# Fitting a helical minibinder to a sheet of chorismate lyase

A tryptophan lies among leucines and charged side chains on the strands of chorismate lyase from Guyparkeria. This surface was the target for a 71-residue minibinder, which faced it with its first and third helices. Every structure and binding effect described here was computed rather than measured.

Target sequence: MSDLGGERRFVRGCFRHASGPAGAGMLFGVPGSVRRLAGTSGSFTRALHRHTGHPVIVRPLLEGWGAPEADGWPVPRATRVWQRLVRLESGDARIEAMTEVAGVNGPIPPKLHRAITGLGGTPLMEVLARQPRCRRLSFRVSREGRLITRETVYRIHLARVRVTEWFDVDLR

Starting binder: DRDPAFKILEKFAESILPELDESGDKRNPSLRELIKRLLKAAKDGKGDDDDKEARKLAKKLLKAWRKNRAQ

Folding the sequences together gives this model.
């Protein structure tokens, strides 16, 4: 049984906020349940569980340092970020998710880095929810053909975390 | 192999290959070739510099996989 230690205050900005992501209008014509999944402001893995009715299994695929997946870090330009690619499996649903982490004006705080690299099959959002002063900086969805991209950027103390999920418009 | 990157690449290729085979999708020969190269690299991996090439190959495959799903 583990606790967070002395700081128990959840950062409200990580899970509670404004109703929808930027770009939600691009999901016109997508089934309502998938639109609700794409627009969830809380834990994506919990929303996926509710959407499919099945527990979510996290399969780590790729970890290591690399260039950011795309431009758009809100502050400052990082030339190298730590990346964790997973596949989320829930019933028949398959979703790829990438987590990218960079330190602000320095290295990734070691405690945060260890927590992310030690995740194994644990959903990332459980680690992020325990981080002090975690705040969501942006939340966007976009669509290209049949592929929905969901992007969220968090501020966690001296780090920035970008989480990207890719899934089909007809995800069951 | 000895390098975690090669195991990760092998897992990735194994996780998406059945989906291609089940769909019978012949429209993406470059995706199949990338998967084939990943599986060969994972089997034949030979050292430190291969990590960088394997990671580049994996990111290329990921981009191709996303484009395939976007169609």
């Amino acid at each position: 049984m583990s606790d967070l230690g002395g700081e128990r205050r959840f950062v409200r900005g990580c899970f509670r906020h404004a109703s929808g992501p930027a770009g939600a209008g691009m999901l016109f014509g997508v089934p309502g349940s998938v639109r609700r999944l794409a627009g969830t402001s809380g834990s994506f893995t919990r929303a996926l569980h509710r959407h499919t009715g099945h527990p979510v299994i996290v399969r780590p695929l790729l970890e290591g340092w690399g260039a950011p997946e795309a431009d758009g870090w809100p502050v400052p330009r990082a030339t190298r970020v730590w990346q964790r690619l997973v596949r989320l499996e829930s019933g028949d649903a398959r979703i790829e998710a990438m987590t990218e982490v960079a330190g602000v004006n320095g290295p990734i705080p070691p405690k945060l880095h260890r927590a992310i690299t030690g995740l194994g099959g644990t959903p990332l959002m459980e680690v992020l929810a325990r981080q002090p002063r975690c705040r969501r900086l942006s939340f966007r969805v976009s669509r290209e053909g049949r592929l929905i991209t969901r992007e969220t950027v968090y501020r966690i103390h001296l780090a920035r975390v970008r989480v990207t999920e890719w899934f089909d418009v007809d995800l069951r | 192999d000895r390098d975690p990157a090669f195991k990760i690449l092998e897992k990735f290729a194994e996780s998406i290959l059945p989906e291609l085979d089940e769909s019978g999708d012949k429209r993406n020969p470059s995706l199949r070739e990338l998967i084939k190269r990943l599986l060969k690299a994972a089997k034949d991996g030979k050292g430190d510099d291969d990590d960088k090439e394997a990671r580049k190959l994996a990111k290329k495959l990921l981009k191709a996989w996303r484009k395939n799903r976007a169609q």

Each step applied one or more edits to the current lead, the best design up to that point.

## Helix 3 and the target's leucines

Step 1 made the edit R55N, at a binder arginine that grazed target L62 and E63. As long as R55N was included, the binder was predicted to underperform the starting design. No reliable pose emerged, leaving the cause unclear.

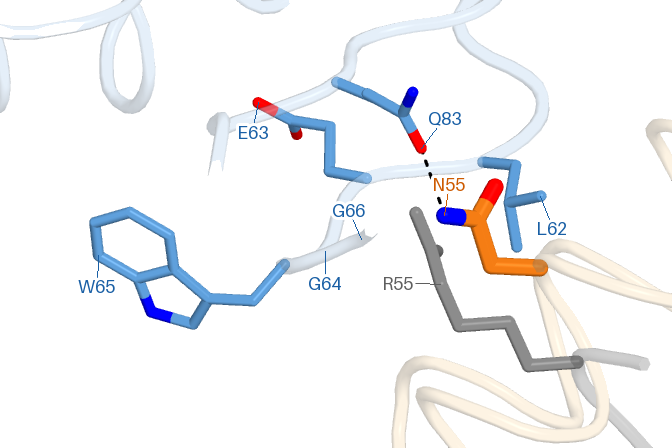
R55N is shown near target L62, E63 and Q83, with the old side chain gray, the new one orange and target residues blue. Only one of the repeated predictions is pictured each time, with dashes for its possible hydrogen bonds; the discussion ignores those that don't recur across predictions.

Step 2 combined E19D, L62I and K63R. Binder E19 had no lasting partner, binder L62 rested on target L85, and binder K63 brushed target E69. Benchmarked against the starting design, the variant ranked lower for predicted binding. It could not be placed with confidence, and no single edit could be blamed.

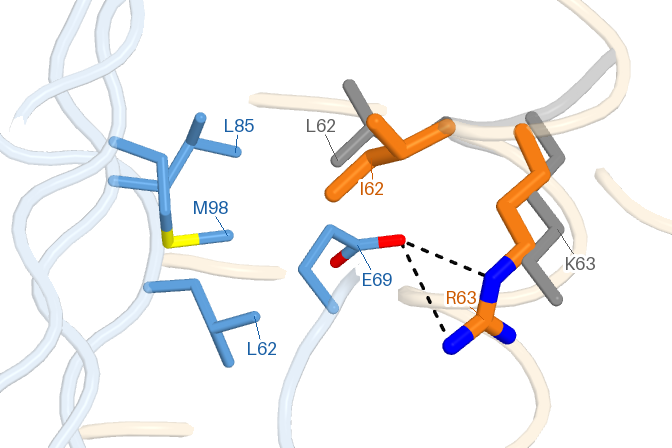
L62I and K63R are shown with target E69, L85 and M98.

## Helix 1 along target R59 to L61

Step 3 introduced I8N, replacing an isoleucine that lay against target L61. Predicted binding far surpassed that of the starting design, and this variant became the current lead. The asparagine leaned on target R59 and hydrogen-bonded to the backbone of target P60. On helix 3, binder L62 gained contact with target E96 and W166, and binder R69 formed a main-chain hydrogen bond with target R146. An amide can satisfy exposed backbone on a strand as a hydrocarbon cannot, which may have helped seat both helices.

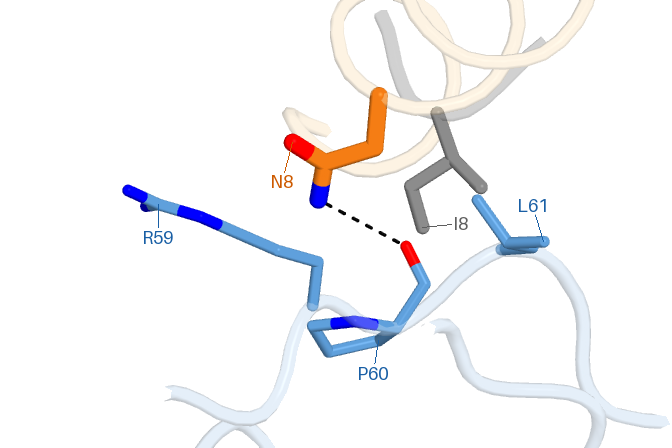
I8N is shown with target R59, P60 and L61, the old binder laid onto the new pose.

Step 4 tried L9D at the neighbouring leucine, which also touched target L61. With L9D included, the binder was expected to fall far short of the current lead. No dependable pose was found, but pressing a carboxylate against a leucine would plausibly be costly.

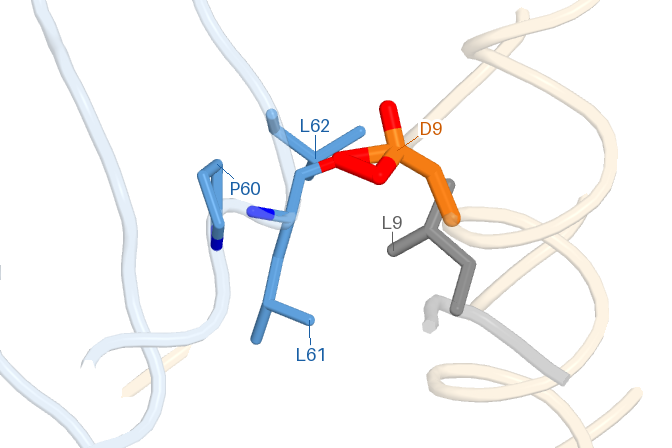
L9D is shown beside target P60, L61 and L62.

Step 5 made L9I at the same contact with target L61. Set against the current lead, the variant ranked lower for modelled binding. Isoleucine kept that contact, but binder L62 lost target W166. Branching closer to the backbone may have shifted how the helices sat.

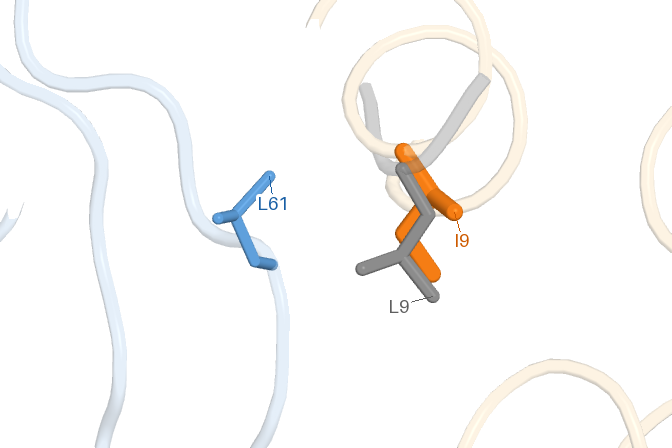
L9I is shown against target L61.

## The binder's tip and the middle of the sheet

Step 6 joined N68H, R69D and A70L. Binder N68 skimmed target R146. Binder R69 formed a salt bridge with target E96, and met target R146 and L147 through packing and main-chain hydrogen bonds. Binder A70 touched target E144 and bonded backbone to backbone with target G145. Computed binding trailed that of the current lead by a wide margin. The pose changed: H68 met target W65, G66 and Q83, D69 only grazed target E63, and L70 had no stable partner. Reversing the charge opposite target E96 was a plausible contributor, though it was not tested alone.

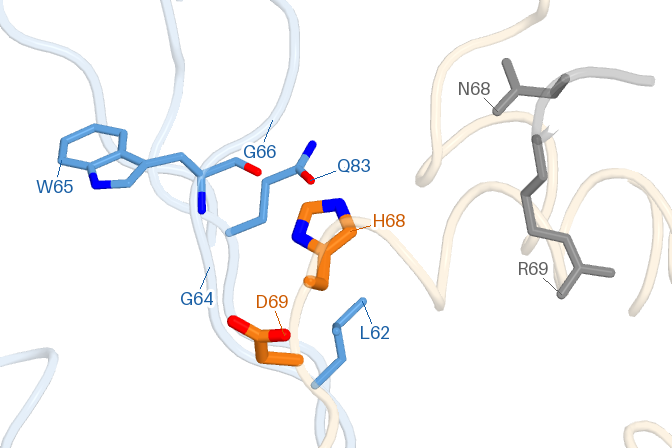
R69D and N68H are shown with target W65, G66 and Q83, the old binder laid onto the new pose.

Step 7 combined A5W, S15A and A70E. Binder A5 touched target L61, S15 hydrogen-bonded to target R87, and A70 sat at target E144 and G145. As long as these edits were present, the binder was predicted to lag far behind the current lead. It had no trustworthy pose. Added bulk, a lost hydroxyl and an acid beside target E144 were all possible causes.

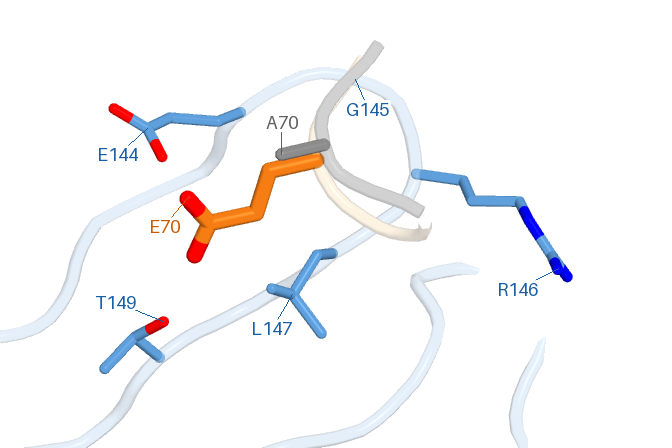
A70E is shown near target E144, G145 and R146, the variant laid onto the earlier design's pose.

Step 8 made K59Y, at a lysine that lay along target L62 and hydrogen-bonded to target Q83. Compared with the current lead, the variant ranked far lower for predicted binding. Tyrosine kept both interactions, but binder L62 lost target E96, and binder R69 lost its backbone bond to target R146. Accommodating the ring may have displaced the rest of helix 3.

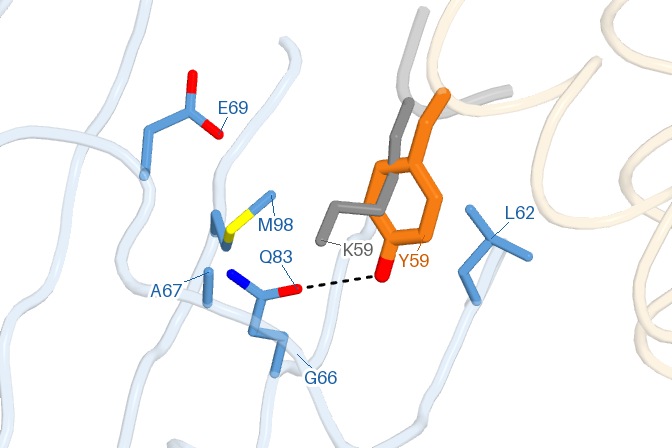
K59Y is shown with target L62, E69 and Q83.

Step 9 brought together L9I, F12Y and L62F. Binder L9 touched target L61, F12 covered target L61, R87 and E96, and binder L62 met target L85, E96 and W166. Modelled binding surpassed that of the current lead, so all three edits were carried forward alongside I8N. Each position kept its partners, while Y12 added a hydrogen bond to target E96 and F62 reached target M98. The hydroxyl likely suited the acid, and the larger ring the hydrophobic patch. Since L9I alone had been unfavourable, the gain probably involved one or both aromatic edits, but neither was isolated.

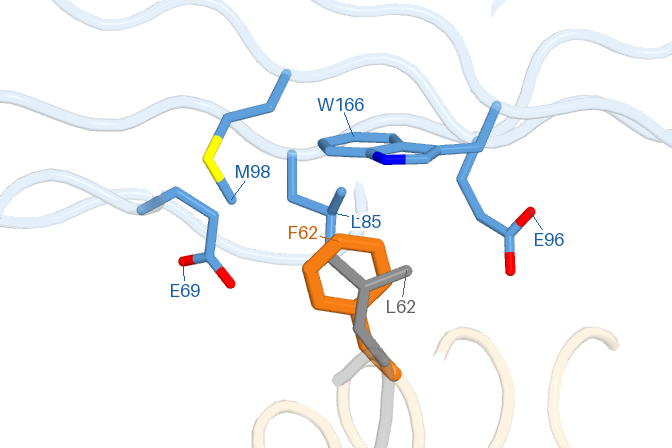
L62F is shown among target L85, E96, M98 and W166.

## The basic side chains of helix 3

Step 10 combined S15D, K63Q and R66K. Binder S15 bonded to target R87, and K63 brushed target E69. Binder R66 made a salt bridge with target E69 while lying across target L147 and W166. With this trio included, the binder was expected to underperform the current lead badly. D15 paired with target R87 but approached the like charge of target E89, and both Q63 and K66 engaged target E69. Binder K59 lost its bond to target Q83, and binder R69 its salt bridge to target E96. Such costs apparently outweighed the new pairings.

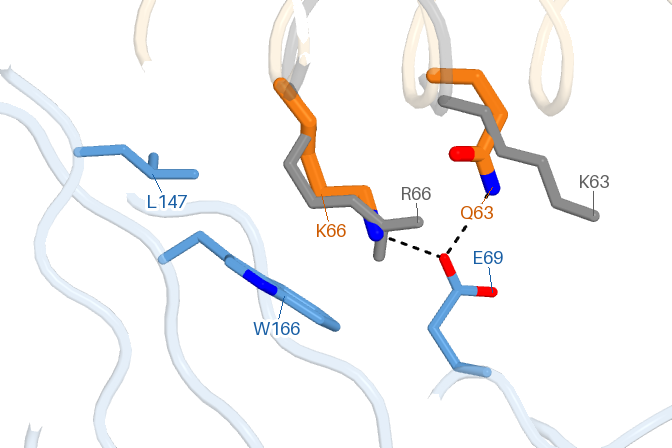
R66K and K63Q are shown with target E69, L147 and W166.

Step 11 tried R55Q, at an arginine now resting on target L62. Benchmarked against the current lead, the variant ranked far lower for computed binding. Glutamine kept the contact, although binder A58 lost its hold on the same leucine. That hardly explained so large a drop, but both amides tried here fared poorly, suggesting that arginine's length or charge mattered.

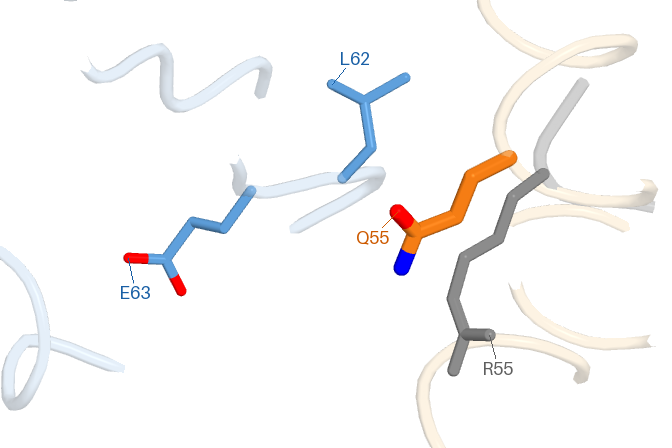
R55Q is shown beside target L62 and E63.

Step 12 made R66K alone, at the arginine spanning target E69, L147 and W166. Predicted binding fell far behind that of the current lead. Lysine retained these partners and binder W65 gained contacts, but F62 lost target M98 and binder R69 again lost its salt bridge to target E96. In this background, arginine's broad, flat end may have helped position its neighbours.

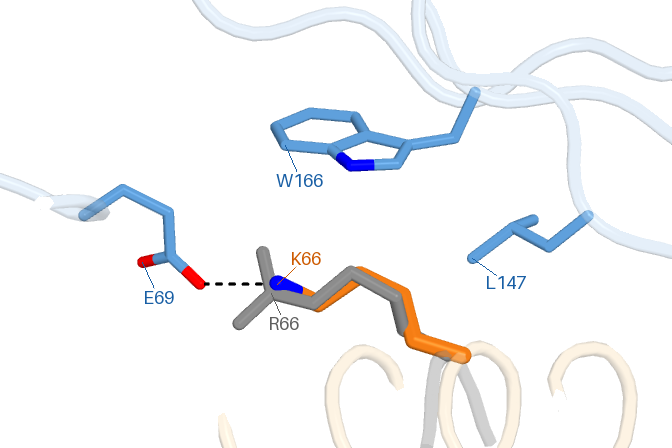
R66K is shown with target E69, L147 and W166.

## Helix 1 and the edges of the interface

Step 13 introduced A5T, where alanine now only skimmed target P60 and L61. With A5T in place, the binder was predicted to track the current lead closely, and the edit was not kept. Threonine settled against target L61, apparently too peripheral a contact to matter.

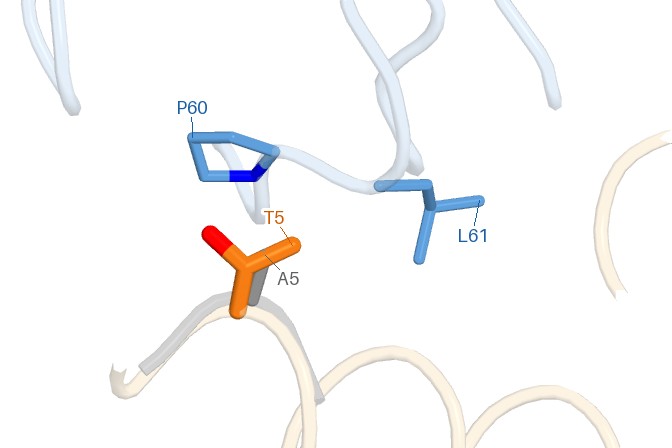
A5T is shown beside target P60 and L61.

Step 14 combined N8D, Y12F and S15R, at residues that hydrogen-bonded to target P60, E96 and R87 respectively. Against the current lead, the variant ranked far lower for modelled binding. All three bonds vanished, F12 kept only target L61, and R15 sat near the positive charges of target R87 and R94. Lost bonds and repulsion probably both contributed, in unknown shares.

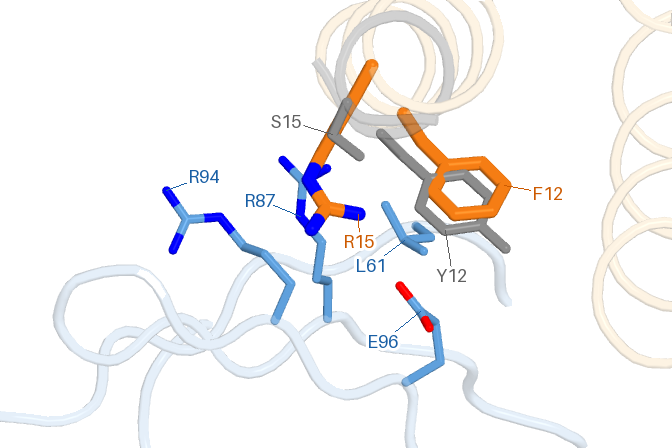
Y12F and S15R are shown with target L61, R87, R94 and E96.

Step 15 made D49E, at a helix 3 residue with no persistent target contact. Computed binding resembled that of the current lead, which stayed unchanged. Glutamate found no partner either, as might be expected away from the interface.

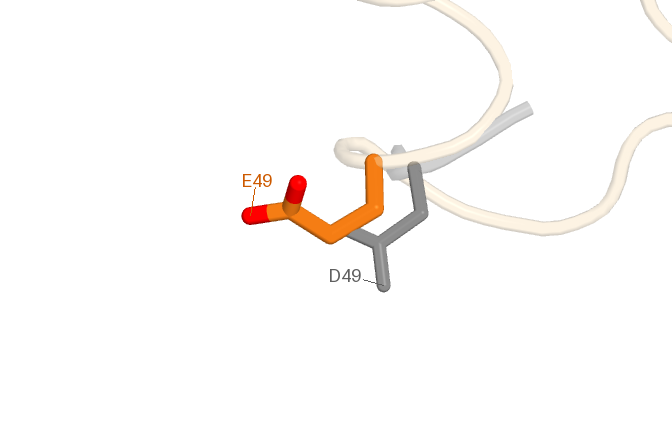
D49E is shown with no target residue near enough to draw.

Step 16 grouped E19T, D44N and R66K. Binder E19 lay near another acid, target D168, while D44 on helix 2 had no regular partner and R66 spanned target E69, L147 and W166. As long as all three edits were included, the binder was expected to stay about level with the current lead, and none was adopted. T19 removed the like-charge pairing, K66 kept its partners, and binder K63 gained a salt bridge with target E69. This time binder R69 held on to target E96. The companion edits seemed to offset R66K, perhaps by relieving repulsion.

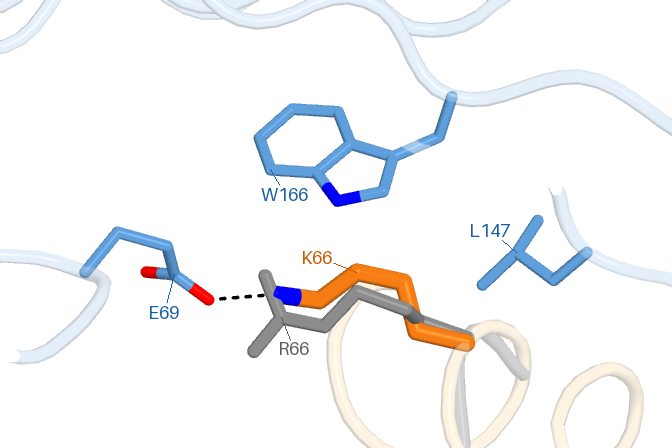
R66K is shown beside target E69, L147 and W166.

Step 17 tried K11A, at a lysine close to the positive charge of target R59. Benchmarked against the current lead, the variant ranked about equally for predicted binding and was set aside. Alanine removed that pairing and only brushed target R87.

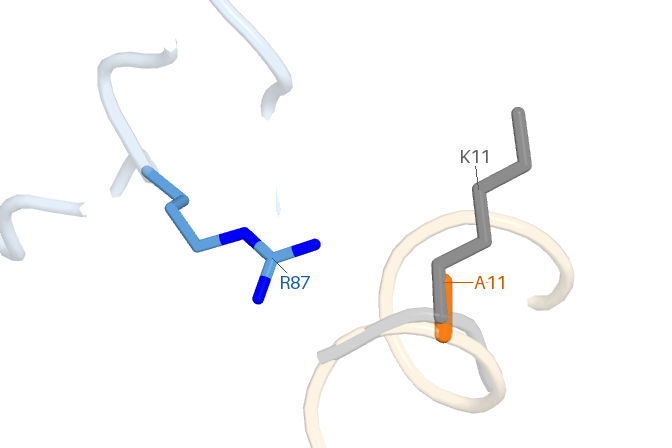
K11A is shown near target R87.

Step 18 made K11N, replacing the same lysine near target R59. Modelled binding again resembled that of the current lead, which was retained. Asparagine also just grazed target R87. Together, the two edits suggested that the lysine's repulsion was weak, perhaps screened by water.

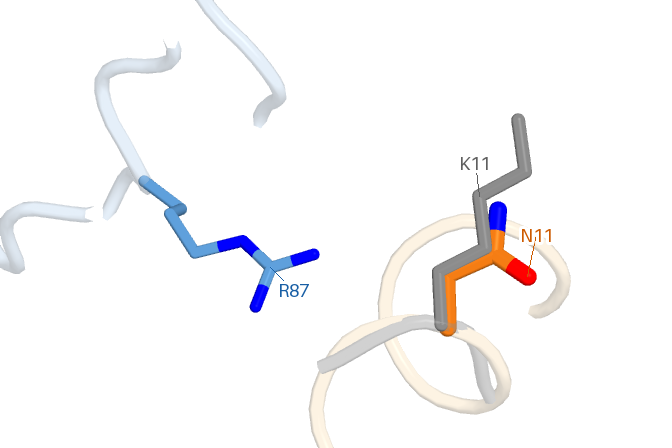
K11N is shown near target R87.

## The whole interface

The best design overall came from step 9 and carried I8N, L9I, F12Y and L62F. Its predicted binding was far better than that of the start, and its interface was modelled with confidence.

Final binder: DRDPAFKNIEKYAESILPELDESGDKRNPSLRELIKRLLKAAKDGKGDDDDKEARKLAKKLFKAWRKNRAQ

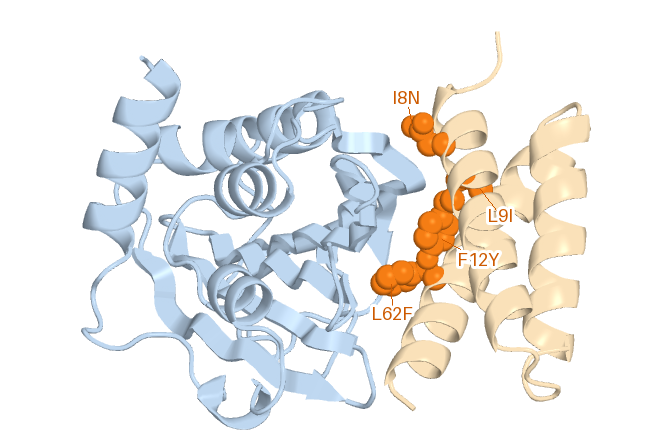
The final complex is shown with the target pale blue, the binder pale orange and the side chains that differ from the start as orange spheres.

On binder helix 1, the predictions favored asparagine at position 8, bonded to the backbone of target P60, the only gain traced to a single edit. They also favored an aliphatic residue at 9 against target L61. Evidence from combined edits supported tyrosine at 12 and serine at 15 as hydrogen-bond partners for target E96 and R87.

On binder helix 3, they favored arginine at 55 and lysine at 59 along target L62, with arginine the safer choice at 66 across target E69, L147 and W166. Combined edits pointed to phenylalanine at 62 over target L85, M98 and W166, arginine at 69 opposite target E96, and a small alanine at 70 beside the target's loop.

Binder positions 5, 11 and 49 tolerated modest edits without predicted benefit. The predictions argued against an acid at 9, amides at 55, tyrosine at 59 and a lone swap to lysine at 66. Less directly, they also disfavored charged residues at 15 and acids at 8, 69 or 70.